Side-chain requirements of a nanobody against a Serratia nucleotidyltransferase domain

A surface that mixes hydrocarbon, charge and exposed backbone poses an awkward chemical problem, because a binder must cover the nonpolar parts while compensating every polar group that it strips of water. The site examined here, formed by helices, strands and loops of a nucleotidyltransferase domain-containing protein from Serratia, was such a surface, and the binder was a 119-residue nanobody. All structures and changes in binding were predicted computationally, and none was confirmed by measurement.

Target sequence: MALIPTVTAFPLQQAFIPLLEALTAELPRQFPALIHSIYLYGSVARGEALPGVSDLDITLLLIKPADSGVLQRLEAWRQAFQLEQRLVSKVDFDIGCVDEALAPEHHDSWGFWLKHHCRCLWGEDVSAVFPLFQPDRRIALAVNADLYRVLTRYREQLLQQGRYRMRGA

Starting nanobody sequence: QVQLVESGGGLVQAGGSLRLSCTASGRTFSELDIAWFRQAPGKEREFLATVFRRSGSTYYMDSVKGRFTISRDKGKNTVYLQMDSLKPEDTAVYYCTARLVGIESTDYWGQGTQVTVSS

Residues were numbered sequentially along each chain, without an antibody numbering scheme. In the starting model, the nanobody's CDR2 lay against target Glu124 and its neighbours, while CDR3 reached the strand running from Arg119 to Trp122 and the helix bearing Leu20 and Glu21. All swaps were made in the nanobody, and each variant was built on, and compared with, the best design so far, termed the current lead.

With arginine in place of Phe52 in CDR2, predicted binding was weakened relative to the starting design. The phenyl ring had rested against target His36, Leu102, Glu124 and Val126, whereas the variant could not be placed reliably. Although arginine might have paired with the glutamate, this partly nonpolar patch probably suited an uncharged ring better.

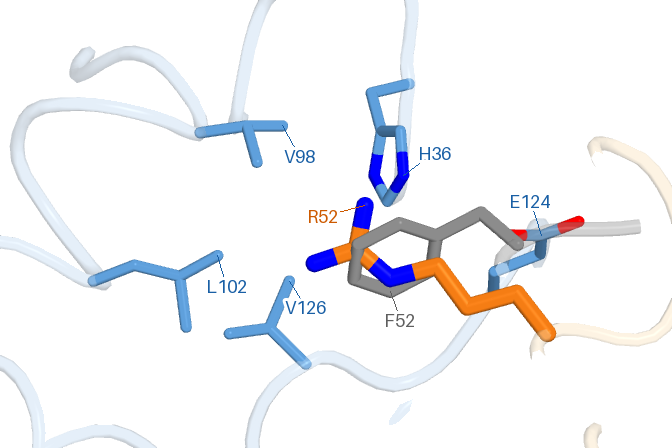
Arginine in place of Phe52 near target His36, Leu102, Glu124 and Val126, with the old side chain gray, the new one orange and target residues blue. Here and below, any dashes link polar atoms that lie close in one sampled model; a bond that most other predictions lack is treated as absent in the text.

Arginine in place of Phe52 was next evaluated together with glutamine in place of Arg53, and the prediction was unfavorable. Arg53 had lain against target Glu124 and hydrogen-bonded to it through its own backbone. Restoring the loop's original net charge did not recover a dependable pose, and the starting design remained the current lead.

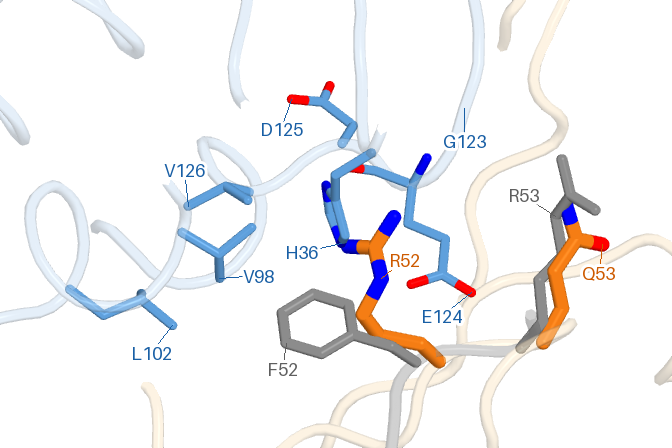
Arginine at 52 and glutamine at 53, laid onto the earlier pose near target His36, Leu102 and Glu124.

For asparagine in place of Arg54, tyrosine in place of Arg99 and valine in place of Ile103, the computed change in binding was an increase. In CDR2, Asn54 kept a backbone hydrogen bond to target Glu124 but gave up the arginine's contacts with Ile35, His36 and Trp122. In CDR3, Tyr99 exchanged a salt bridge to target Asp125 for a hydrogen bond to Lys115 and contact with Ala128, while Val103 met Ile17 and Leu20 instead of Leu20 and Glu21.

The surroundings also rearranged. Nanobody Gly102 paired backbone to backbone with target Cys120, Ser105 bonded to Arg119, and framework Phe37 reached Pro131. Nanobody Arg53 lost its bond to Glu124, and Asp33 drew away from that like charge. Closer pairing with the target strand may have driven the gain, but no single swap could be credited. All three were carried forward.

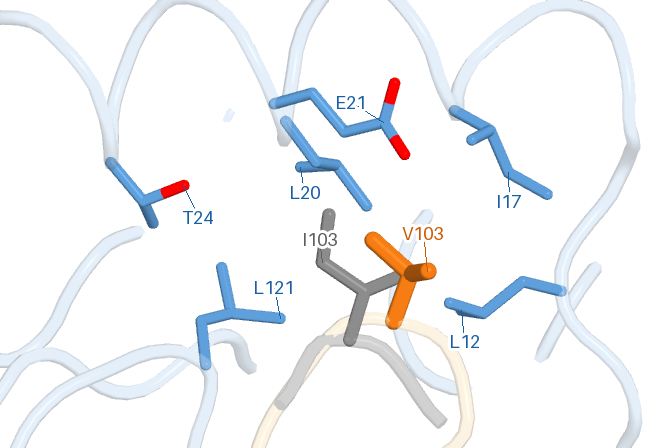
Valine in place of Ile103, with target Ile17, Leu20 and Glu21.

A variant with isoleucine in place of Val103 and alanine in place of Ser105 was expected to come out level with the current lead. Ile103 added contact with target Leu12 and a backbone hydrogen bond to Arg119, while Ala105 forfeited the serine's bonds to that arginine. Gain and loss may have cancelled, and neither swap was kept.

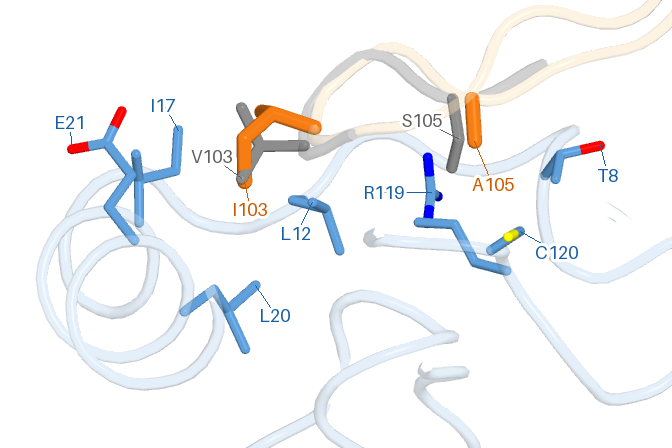
Isoleucine at 103 and alanine at 105, with target Leu12, Ile17, Leu20 and Arg119.

Introducing threonine in place of Gly102 and isoleucine in place of Thr106 greatly loosened the modelled grip on the target. No credible pose emerged. Thr106 had only grazed target Thr8, but Gly102 had paired with the backbone of Cys120, where a side chain could plausibly obstruct close approach. The two effects were not separated.

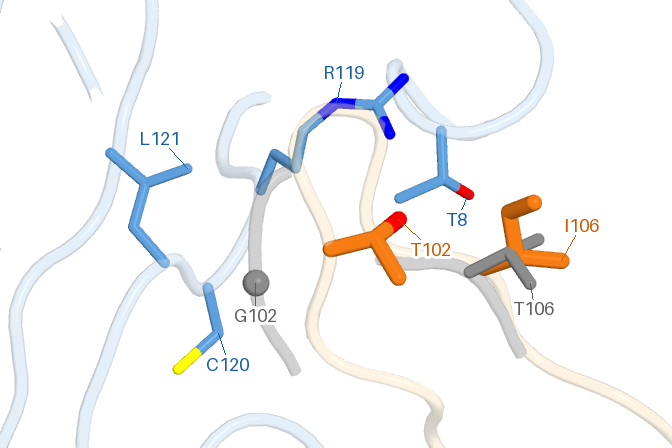
Threonine at 102 and isoleucine at 106, laid onto the earlier pose near target Thr8 and Cys120.

With histidine in place of Arg53 and glutamine in place of Ser105, predicted binding was much weakened. Arg53 had hydrogen-bonded to the backbone of target Gly123, and Ser105 to Arg119. Histidine is shorter than arginine and glutamine longer than serine, so either might have misplaced a polar group, although the pose was too uncertain to tell.

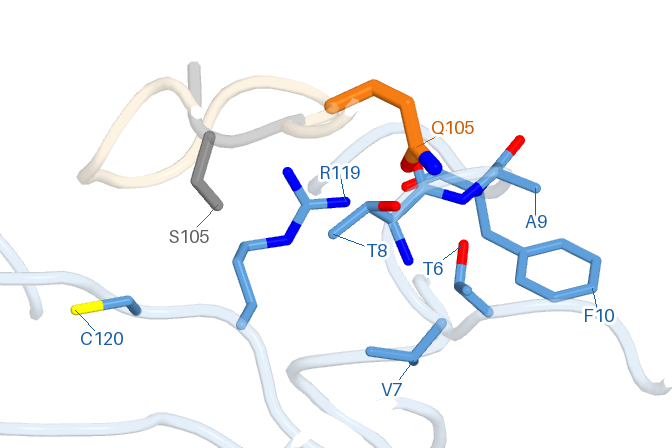
Glutamine in place of Ser105, laid onto the earlier pose near target Thr8, Arg119 and Cys120.

Methionine in place of Tyr59 and glutamine in place of Asp107 were evaluated together, and the prediction was favorable. In CDR2, the tyrosine had covered target Val129, whereas the flexible, nonpolar methionine also reached Leu102. In CDR3, Gln107 remained peripheral, brushing target Lys115 and Leu132 as well as Thr6 and Thr8. Framework Glu44 also gained a salt bridge to target Arg138. The contributions could not be apportioned, and both swaps entered the current lead.

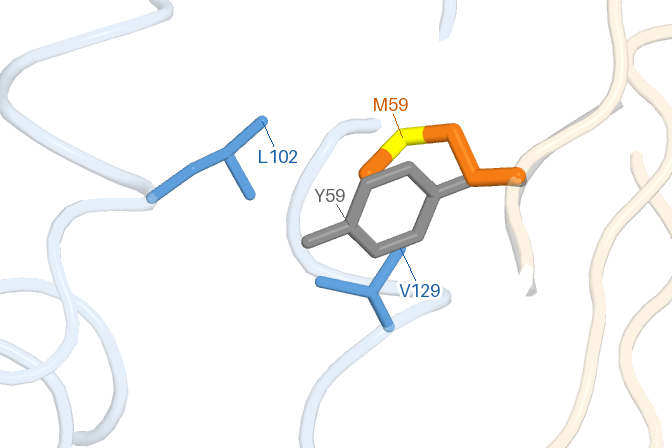
Methionine in place of Tyr59, with target Leu102 and Val129.

For aspartate in place of Met59, the computed change was a decrease in binding. The short carboxylate lost target Leu102 and scarcely reached Val129. Since tyrosine and methionine had both made nonpolar contact here, the position appeared to need reach and hydrophobic surface, and methionine was retained.

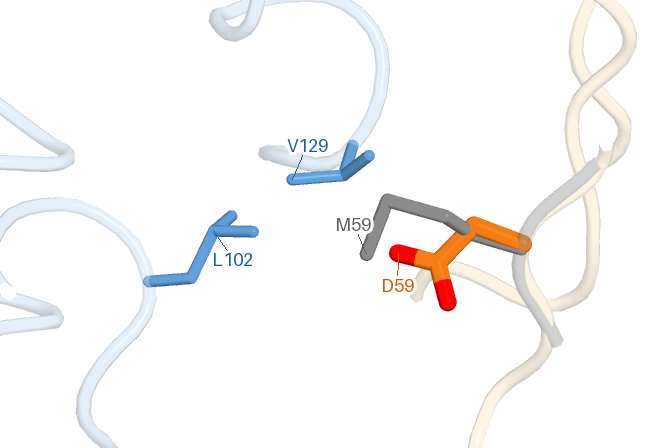
Aspartate in place of Met59, with target Leu102 and Val129.

A variant with glutamate in place of Asp33, methionine in place of Phe52 and serine in place of Gly102 was expected to fall far behind the current lead. Asp33, in CDR1, had hydrogen-bonded to the backbone of target Asp125, Phe52 had lain against Glu124, and Gly102 had paired with Cys120. With three separate attachments altered and no reliable pose, the cause remained unassigned.

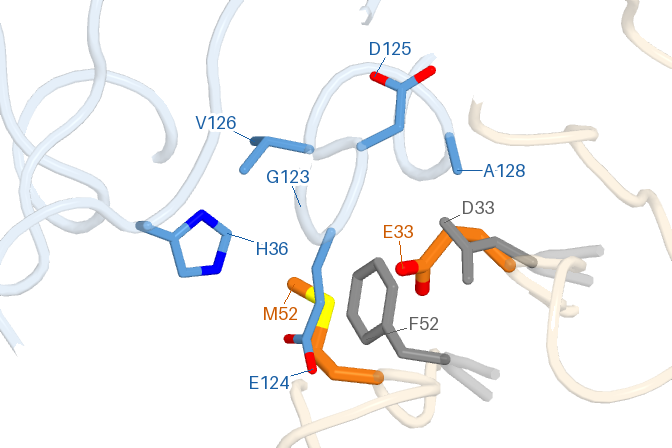
Glutamate at 33 and methionine at 52, with target Glu124, Asp125 and Val126.

Introducing alanine in place of Thr106 tightened the modelled grip. Both residues made only glancing contact with target Thr8, so direct contacts did not explain the result. Neighbouring Gln107 gained a hydrogen bond to the backbone of target Lys115, suggesting that the smaller residue let CDR3 settle differently. The swap was carried forward.

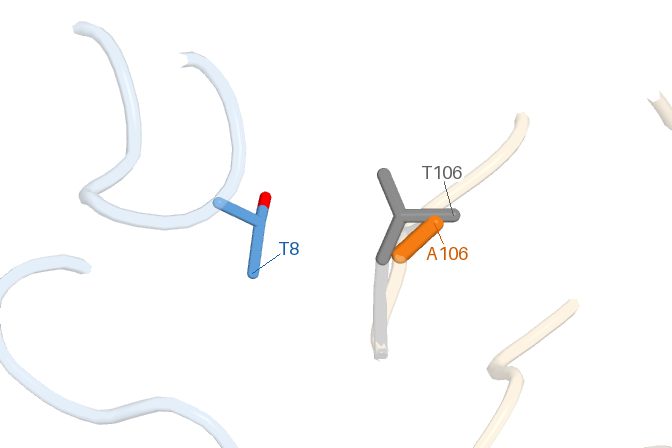
Alanine in place of Thr106, beside target Thr8.

With arginine in place of Val103, predicted binding was much weakened, and the current lead stood. The arginine kept contact with target Ile17 and formed a salt bridge to Glu21, but lost Leu20. An ion pair evidently made a poor substitute for the nonpolar fit of valine or isoleucine, perhaps because the charge was costly to desolvate against this helix.

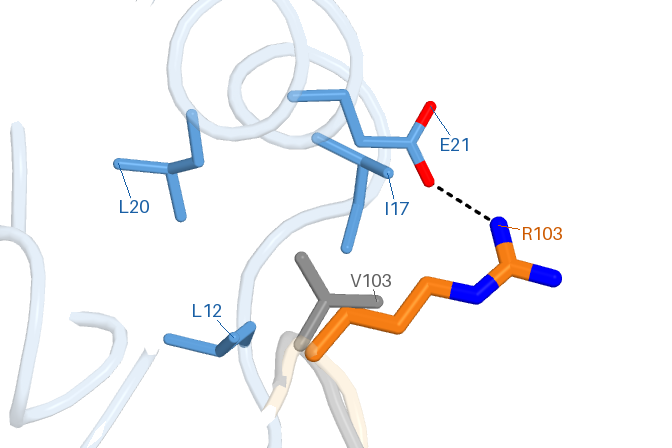
Arginine in place of Val103, with target Ile17, Leu20 and Glu21.

Leucine in place of Asn54, arginine in place of Ser57 and isoleucine in place of Val103 were evaluated together, and the prediction was favorable. Leu54 preserved the backbone bond to target Glu124 and added packing against that residue and Gly123. Ile103 extended the valine's helix contact to Glu21. Arg57 found no stable partner, where serine had brushed Glu124, and nanobody Asp33 moved back against that glutamate despite their like charges. Added nonpolar contact was a plausible explanation, though no swap was isolated. This variant became the current lead.

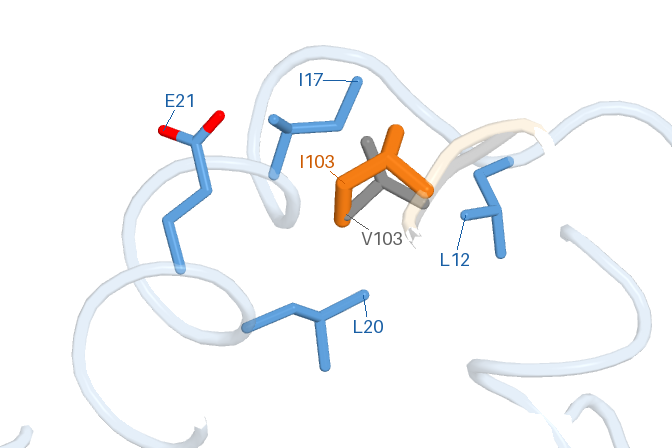
Isoleucine in place of Val103, with target Ile17, Leu20 and Glu21.

For tryptophan in place of Asp33, tyrosine in place of Gly56 and arginine in place of Tyr99, the computed change was a large decrease. The binding mode could not be resolved. Bulky rings had replaced small residues beside target Glu124, and the tyrosine that bonded to Lys115 and covered Asp125 and Ala128 was gone. Arg99 had been accommodated in the starting design, so crowding by the rings may have contributed.

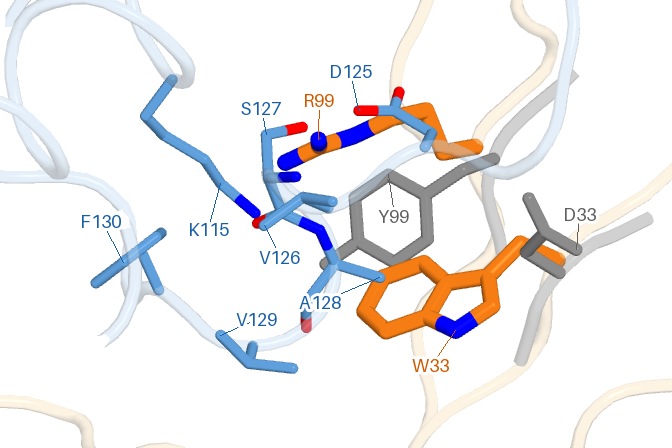
Arginine at 99 and tryptophan at 33, laid onto the earlier pose near target Lys115, Asp125 and Ala128.

A variant with leucine in place of Phe52, serine in place of Gly102 and tyrosine in place of Gln107 was expected to trail the current lead by a wide margin. Gln107 had by then been making only light contacts, but the ring against target Glu124 and the glycine opposite Cys120 were both removed. The pose was again indeterminate, as with each earlier side chain at nanobody position 102.

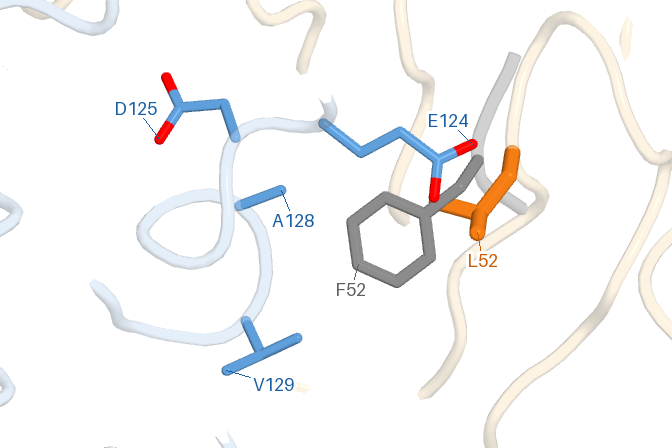
Leucine in place of Phe52, laid onto the earlier pose near target Glu124, Asp125 and Val129.

Introducing tyrosine in place of Leu54, arginine in place of Tyr99 and aspartate in place of Gln107 greatly loosened the modelled grip. No trustworthy complex was obtained. The swaps altered the packing on target Gly123 and Glu124 and put two charges where neutral residues had met Lys115. Arginine might have been repelled by that lysine, but its share of the loss was unknown.

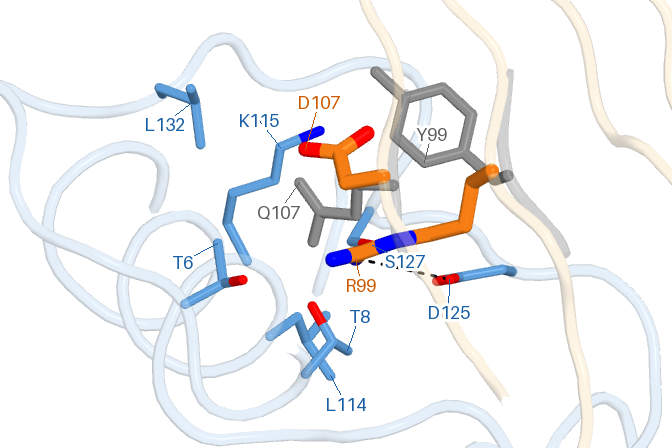
Arginine at 99 and aspartate at 107, with target Lys115, Asp125 and Leu132.

With threonine in place of Asp33 and tyrosine in place of Phe52, predicted binding was weakened. Thr33 replaced the like-charge contact with a hydrogen bond to target Glu124 but lost the bond to Asp125. Tyr52 stayed on Glu124, reached Leu102 and Val126, and bonded to the latter's backbone. The pose shifted, however: nanobody Arg53 gained contact with Glu124 and Leu54 with His36, while Phe37 left Phe130 and Pro131 and Ser55 lost its backbone bond to Glu124. The local gains apparently failed to repay these losses.

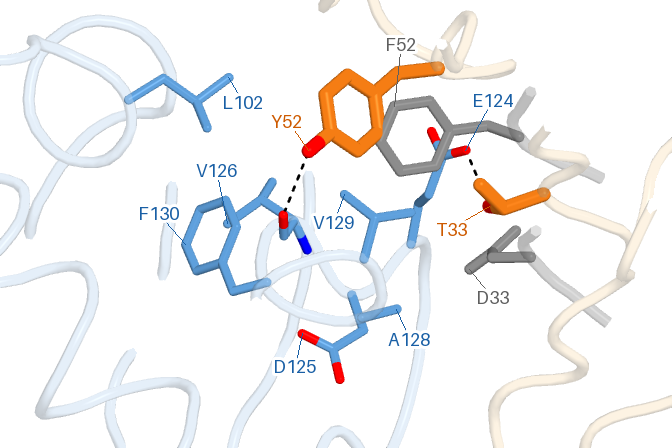
Tyrosine at 52 and threonine at 33, with target Leu102, Glu124, Asp125 and Val126.

Valine in place of Leu54, tyrosine in place of Ile103 and aspartate in place of Ser105 were evaluated together, and the prediction was strongly unfavorable. Valine offered less reach toward target Gly123 and Glu124, and tyrosine may have been too large for the Ile17 and Leu20 patch. Aspartate might have paired with Arg119, as the serine had, but no convincing pose was found to support this.

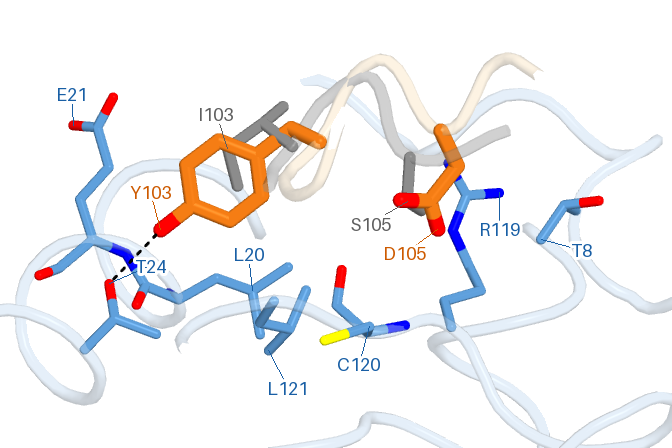
Tyrosine at 103 and aspartate at 105, with target Leu20, Glu21 and Arg119.

The best design overall was therefore the one that introduced Leu54 and Arg57. It also carried Met59, Tyr99, Ala106 and Gln107, with the original Ile103 restored. Its interface was modelled with confidence, and it was predicted to bind far better than the starting nanobody.

Final nanobody sequence: QVQLVESGGGLVQAGGSLRLSCTASGRTFSELDIAWFRQAPGKEREFLATVFRLSGRTMYMDSVKGRFTISRDKGKNTVYLQMDSLKPEDTAVYYCTAYLVGIESAQYWGQGTQVTVSS

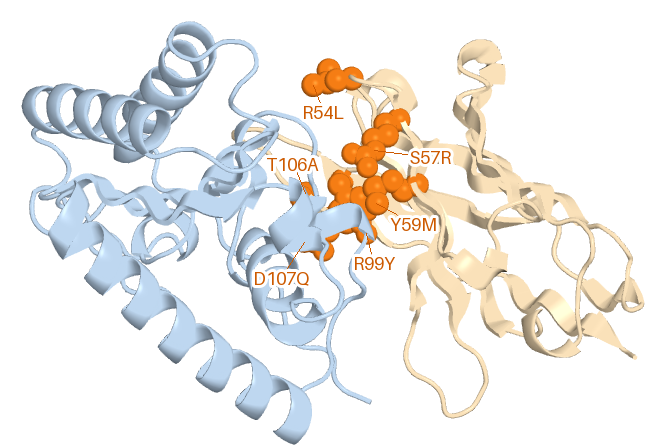
The final complex, with the target pale blue, the nanobody pale orange and side chains differing from the start as orange spheres.

Taken together, the predictions favored a binder whose CDR3 paired with the target strand and covered the adjacent helix. This meant nonpolar Val101 over target Cys120 to Trp122, Gly102 against the Cys120 backbone, isoleucine or valine at 103 on Ile17 and Leu20, and Ser105 bonded to Arg119. Tyr99 spanned target Lys115, Asp125 and Ala128, and alanine was preferred to threonine at 106. Around target Gly123 to Asp125, the favored arrangement combined packing by Phe52 and Leu54 with hydrogen bonds from Asp33, Arg53 and Ser55, while a long nonpolar residue at 59 covered Leu102. Framework Phe37, Phe47 and Trp109 covered target Val129 to Leu132, and Glu44 paired with Arg138.

The clearest changes to avoid, each tested alone, were arginine at 52 or 103 and aspartate at 59, all of which put a charge against nonpolar target surface. Side chains at 102 and a return to arginine at 99 were also disfavored, though only in combination with other swaps. Despite the many charges at this site, the predictions favored close nonpolar packing and backbone hydrogen bonds over salt bridges gained at their expense.